# Nanobody substitutions against a Cryosericum DUF488 family protein

The surface that the nanobody (VHH) covered on its target, a DUF488 family protein from Cryosericum, was a patch of loops and neighbouring helices, with tryptophans and leucines set among charged side chains.

Target sequence, possibly one domain of the protein: MPKPIQAKRVYEEYSPDDGTRVLVERLWPRGFTRERLHADSWLREIAPTAELRTWYAHDVAKWPEFVTRYTAQFDTQPDLVESLLQIARHGPLTLLYAAKDTEHNSALVLLNYLKGQLKAR

Starting nanobody: EVQLVESGGGLVQPGGSLRLSCAASGFTVSDYYMAWFRQAPGKEREFVAESDPKGDPLYGASVVGRFTMSRDDSKNTVYLQMNSLRAEDTAVYYCAAKKSSRPGNNYDYWGQGTLVTVSS

Predicted complex (target, then binder):
Amino acid sequence: MPKPIQAKRVYEEYSPDDGTRVLVERLWPRGFTRERLHADSWLREIAPTAELRTWYAHDVAKWPEFVTRYTAQFDTQPDLVESLLQIARHGPLTLLYAAKDTEHNSALVLLNYLKGQLKAR
Amino acid sequence: EVQLVESGGGLVQPGGSLRLSCAASGFTVSDYYMAWFRQAPGKEREFVAESDPKGDPLYGASVVGRFTMSRDDSKNTVYLQMNSLRAEDTAVYYCAAKKSSRPGNNYDYWGQGTLVTVSS
């Protein structure tokens, strides 16, 4: 059975059931100390590139293309993706994000991508 | 004048170990956030590790469990112990420093880098 993977906003309550907590934002969340955030590690580079973020500019009309371009980014980062998959194979994984939009955020794109990769194995 | 000088890079086989040093001058390392970054050709510079002024480390997910950051305040030097090296660890490794408490970008000082090559 695959191990649980989830995404949580950094403002949601910490749970011991979160397993390994990895921050997947380009920038450290404002107002968070390392202790308050409880991240076990930071995979900054898996977040959308500065170019992709600037192009998207929070324009929801661009969301389907953003998903396509962000997913294509993962093809250029197989080592980073594998780092997350190895964590997920050995226990629960929680992707931490700060974005306000809970429907159109990059952490959910990454989460769905990782779930697909784990099923294919 | 602030200076960061990395050393200890070289050629190593997969599974091997290497220790990088970053000697700082012009400031006290325990007053700063000290960090390691790496960059392979054609790739974005990658966050590897950062210690806060207390010496508490934060690691990139790709290296956690294999790399250990430490420092020696009497020598004003930070270290990166790299174990279980893989081909994908091949990169130029950079030391960086900043006063800001926010981890991540906006480092004030950078070294020139030291090359690590992991190949059989």

Residues are numbered sequentially along each chain, without an antibody numbering scheme. All structures and outcomes here were computed rather than measured, with each substitution's effect inferred from the predicted interface.

In the starting model, binder E50 and D56 in CDR2 met target R34, L58 lay against target W28, S41 and W42, and Y59 paired its backbone with that of target W42. From CDR3, R102 and P103 rested on target W28. The framework also took part, with binder F47 against target W42 and binder E44 in a salt bridge with target R26.

Each variant was made from the working design, meaning the best design up to that point, and compared with it.

## Variant 1: L58I

The predicted effect of L58I in CDR2 was negative. The leucine had nestled against target W28, S41 and W42, whereas the isoleucine variant could not be placed reliably on the target. Isoleucine is just as hydrophobic but branches nearer the backbone, so shape may have been the difficulty. The starting sequence remained the working design.

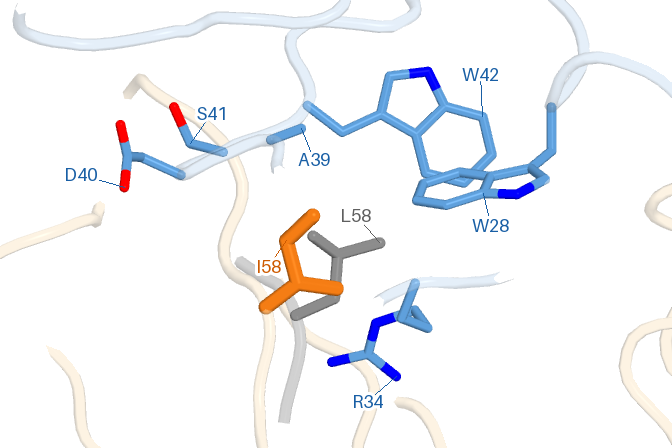
L58I near target W28, R34, S41 and W42, with the old side chain gray, the new one orange and target residues blue, as in all the close-ups. The close-ups each come from a single predicted structure, whose polar contacts are dashed; the description keeps to bonds found in a majority of the models.

## Variant 2: S101D

S101D in CDR3 had a positive predicted effect. Neither serine nor aspartate made lasting contact with the target, and binder V64 lost its contact with target S41, so the contacts did not explain the gain. An added negative charge might suit a patch rich in arginines, but that is conjecture. S101D entered the working design.

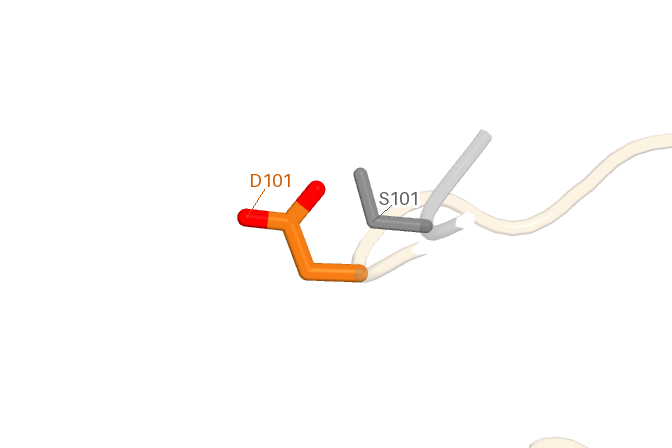
S101D, with no target residue close enough to be drawn.

## Variant 3: P103M

For P103M, also in CDR3, the predicted effect was negative. Proline had rested on target W28, while methionine only grazed target R30. Binder R102 moved away from the like charge of R30, but any relief was evidently too little. The long, flexible methionine may have been less able than a compact side chain to stay seated on the tryptophan. P103 was retained.

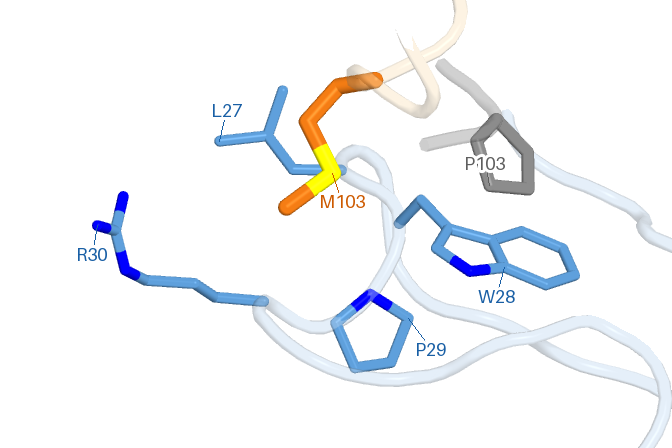
P103M beside target L27, W28, P29 and R30, with the old binder laid onto the new pose.

## Variant 4: Y59E

Y59E in CDR2 gave a negative predicted effect. The backbone hydrogen bond to target W42 survived, and binder P57 gained a backbone hydrogen bond to target R34, so the contacts did not account for the decline. The tyrosine ring may instead have supported the nanobody's own structure. The substitution was dropped.

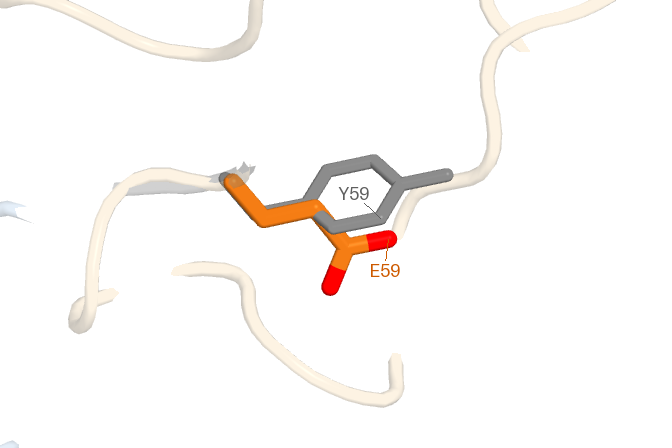
Y59E, with no target residue within drawing distance.

## Variant 5: L58H

With L58H in CDR2, the predicted effect was strongly negative. Leucine had touched target W28, S41 and W42, but the histidine variant had no dependable modelled position on the target. A flat, polar ring was probably a poor replacement for leucine's forked hydrocarbon tip beside the tryptophans. L58 stayed.

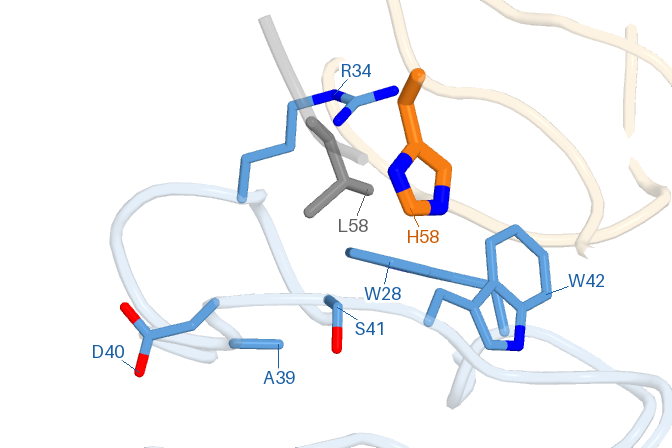
L58H shown with target W28, R34, S41 and W42.

## Variant 6: E50K

The CDR2 charge reversal E50K had a large negative predicted effect. Glutamate had engaged target R34 through a salt bridge and a hydrogen bond involving the backbone. With lysine, the arrangement of the complex became uncertain. A positive charge facing the arginine would be expected to turn attraction into repulsion, and E50 was kept.

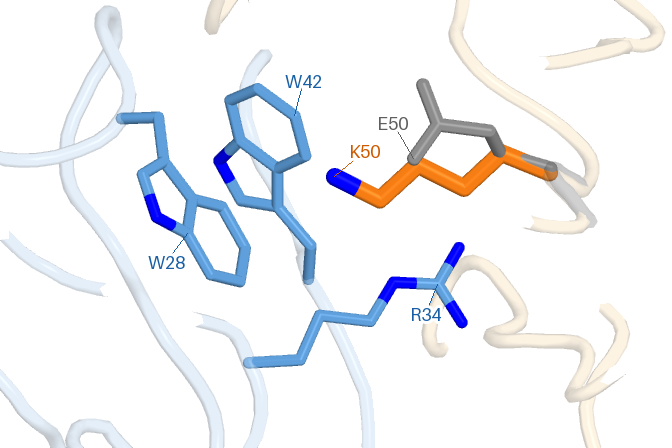
E50K near target W28, R34 and W42, with the variant laid onto the earlier design's pose.

## Variant 7: N105E

The predicted effect of N105E in CDR3 was positive. Glutamate only brushed target L27, as asparagine had, and the new contacts arose elsewhere. Binder F47 settled against target R44, V64 returned to target S41, and R102 formed a hydrogen bond to the backbone of target W28. The longer, acidic side chain may have helped indirectly by adjusting how CDR3 sat. The working design became S101D/N105E.

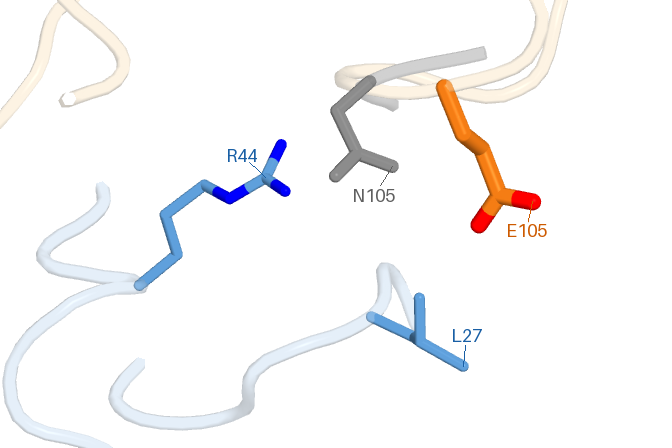
N105E beside target L27 and R44.

## Variant 8: L58M

L58M in CDR2 produced a strongly negative predicted effect. Leucine in the working design now leaned on target W28 alone. Methionine did the same, and binder R102 gained contact with that tryptophan, so no lost contact explained the result. The unbranched, more mobile chain may have filled the space less well. Leucine was retained.

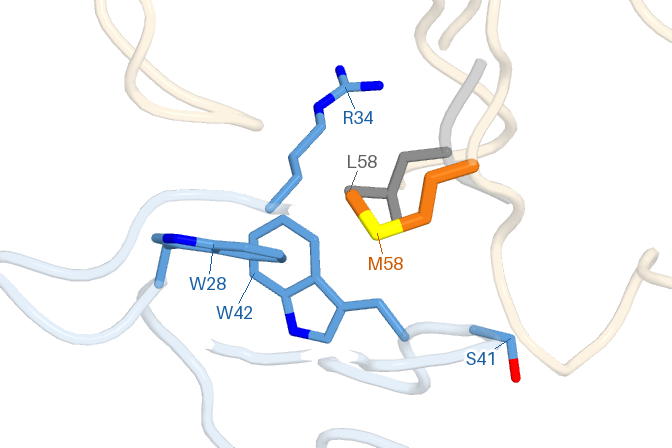
L58M among target W28, R34, S41 and W42.

## Variant 9: Y59E

When Y59E was tried on the S101D/N105E background, its predicted effect was strongly negative. The backbone pairing with target W42 again held. However, binder V64 lost touch with target S41, and binder E88 came close to the like-charged target D79. These framework changes suggested a small, unfavorable shift in how the nanobody sat. The working design was unchanged.

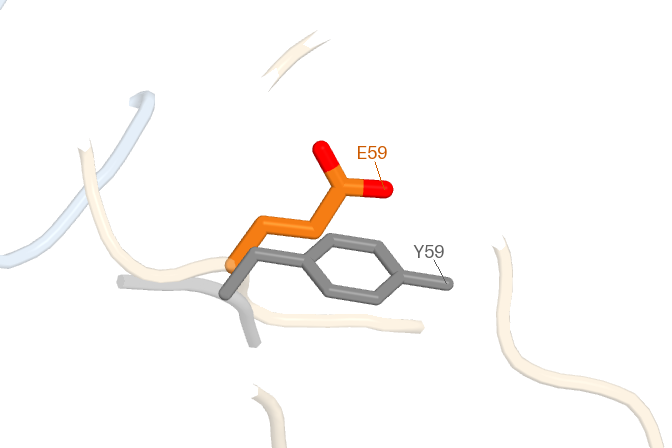
Y59E in this variant, with no target residue near enough to draw.

## Variant 10: G104A

Adding a methyl group in CDR3 through G104A had a large negative predicted effect. Glycine had made a backbone hydrogen bond to target R44, while alanine had no persistent contact with the target. Glycine permits backbone angles and close approaches that other residues resist, and the bond plausibly depended on that freedom. G104 remained.

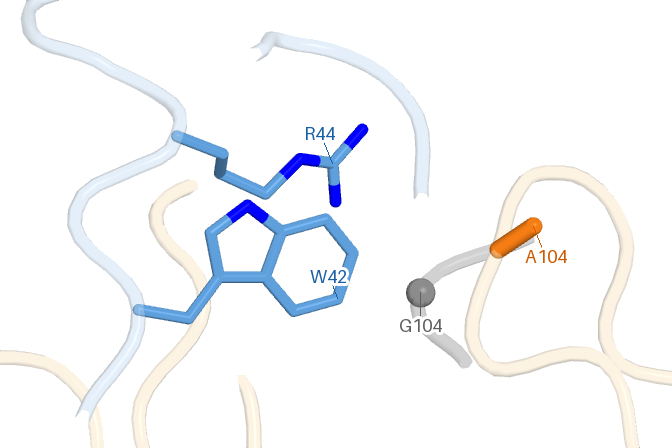
G104A next to target W42 and R44.

## Variant 11: L58I

On the S101D/N105E background, the predicted effect of L58I was strongly negative. Isoleucine touched target A39 and S41 as well as leucine's partner, W28. Binder R102 also gained contact with target W28, and E105 with target L27. The wider contacts did not explain the outcome, although a need for leucine's particular shape would fit every substitution tried here. L58 was kept.

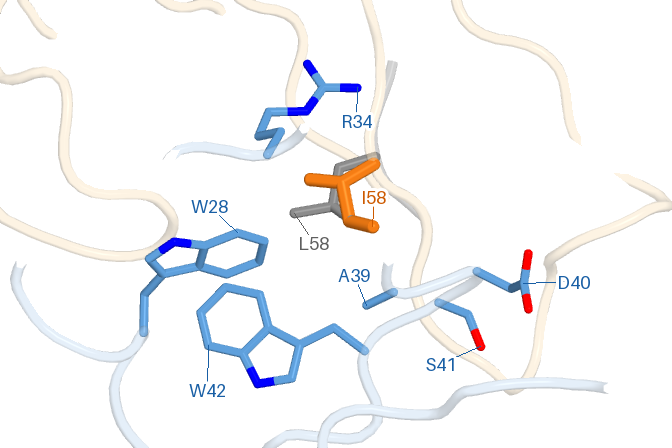
L58I with target W28, A39, S41 and W42 nearby.

## Variant 12: P57A

P57A in CDR2 was about neutral in its predicted effect. Proline and alanine each made only glancing contact with target R34, and binder R102 came to rest on target W28. The proline ring therefore seemed dispensable, but alanine offered no clear advantage and was not adopted.

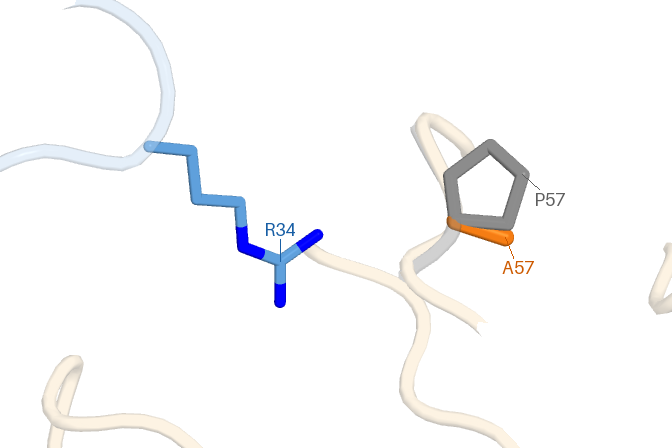
P57A beside target R34.

## Variant 13: P103I

For P103I in CDR3, the predicted effect was positive. Where proline had met only target W28, isoleucine also reached R34 and W42, and binder E105 settled against target L27. In exchange, binder F47 left target R44, E50 lost its backbone hydrogen bond to target R34, and R102 lost its hydrogen bond to target W28.

The branched hydrophobic side chain probably filled the space between the tryptophans well enough to outweigh those losses. Since methionine had not stayed there, shape appeared to matter as well as hydrophobicity. The working design became S101D/P103I/N105E.

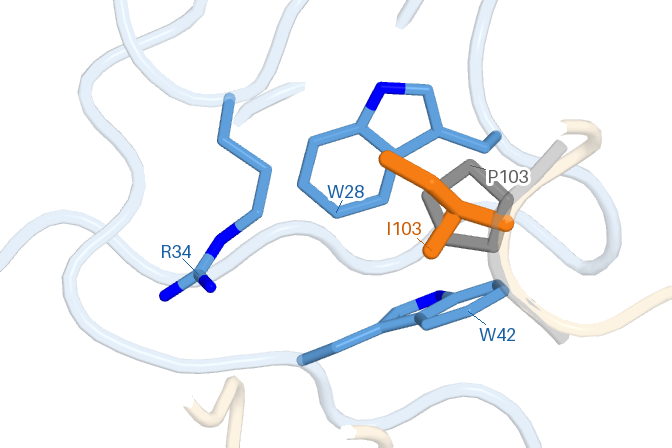
P103I among target W28, R34 and W42.

## Variant 14: D56E

Lengthening a CDR2 acid with D56E left the prediction essentially unchanged. Aspartate had both a backbone hydrogen bond and a salt bridge with target R34, and glutamate preserved only the hydrogen bond. This particular salt bridge thus seemed to contribute little, at least while the negative charge remained. D56 stayed in the working design.

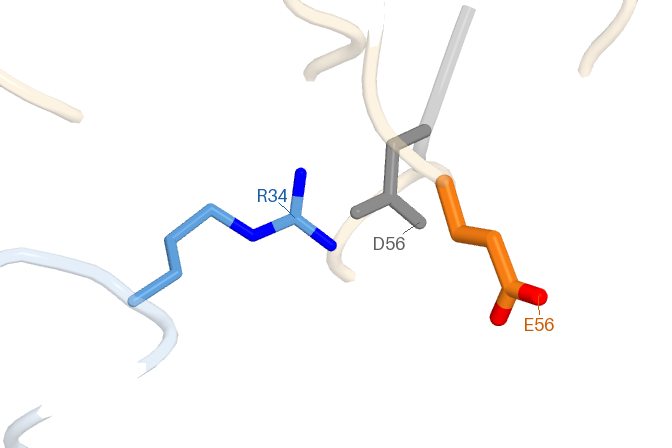
D56E next to target R34.

## Variant 15: E105D

The predicted effect of E105D in CDR3 was strongly negative. Glutamate had lain against target L27, whereas aspartate, one methylene shorter, made no consistent contact. Because the charge was the same, reach was the likely difference, which also fitted glutamate's earlier advantage over the shorter asparagine. E105 was retained.

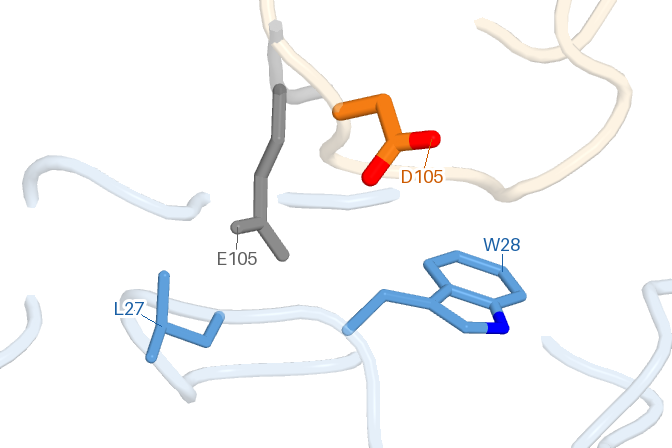
E105D near target L27 and W28.

## Variant 16: Y59V

Y59V in CDR2 brought a large negative predicted effect. Valine maintained the backbone hydrogen bond with target W42, but binder K43 lost a salt bridge to target D79. Both an acidic and a small hydrophobic replacement had now fared worse, suggesting that the tyrosine ring helped hold the nanobody's binding face in shape. Y59 was kept.

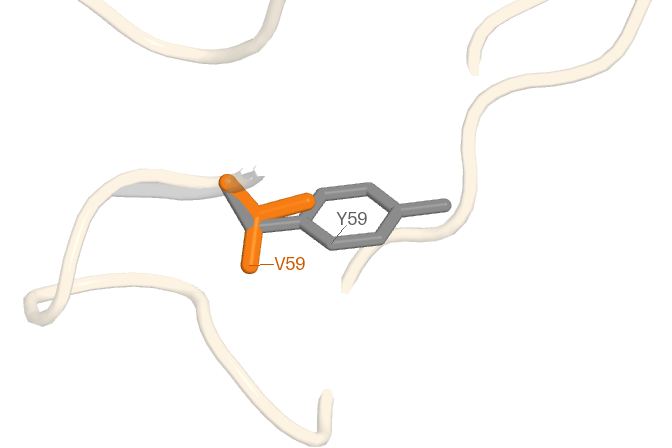
Y59V, with no target residue close enough to appear.

## The final design

The best design overall was S101D/P103I/N105E, with all of its substitutions in CDR3. Its predicted interface was confident and far better than that of the starting nanobody.

Final nanobody: EVQLVESGGGLVQPGGSLRLSCAASGFTVSDYYMAWFRQAPGKEREFVAESDPKGDPLYGASVVGRFTMSRDDSKNTVYLQMNSLRAEDTAVYYCAAKKSDRIGENYDYWGQGTLVTVSS

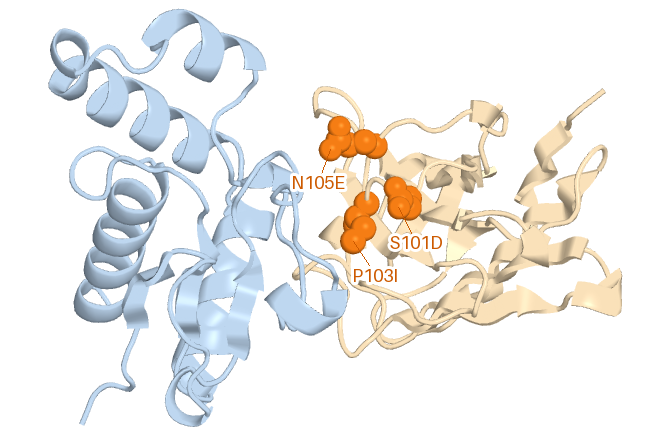
The whole final complex, with the target pale blue, the binder pale orange and the side chains that differ from the start shown as orange spheres.

## What the predictions favored on this target

The predictions favored well-fitted hydrophobic side chains around target W28, R34 and W42. Binder position 58 did best as leucine, ahead of isoleucine, methionine and histidine. Position 103 did best as isoleucine, with methionine worse than the original proline. In CDR3, the models also preferred glycine at 104 for its backbone bond to target R44, glutamate at 105 for its reach to target L27, and aspartate at 101 for reasons the contacts left open.

Binder Y59 and A61 paired their backbones with target W42, and tyrosine was preferred at 59 even though its replacements kept that pairing. Framework contacts completed the interface but were not tested directly: binder F47 lay against target W42, while binder E44 and K43 formed salt bridges with target R26 and D79, respectively.

Near target R34, the predictions tolerated either acid at binder position 56 and alanine at 57. They argued against lysine at 50, although E50 no longer had a clear target contact in the final model. The other changes to avoid were replacing L58 or Y59, adding a side chain at G104 and shortening E105, all of which were predicted to be costly even when the chemical difference was small.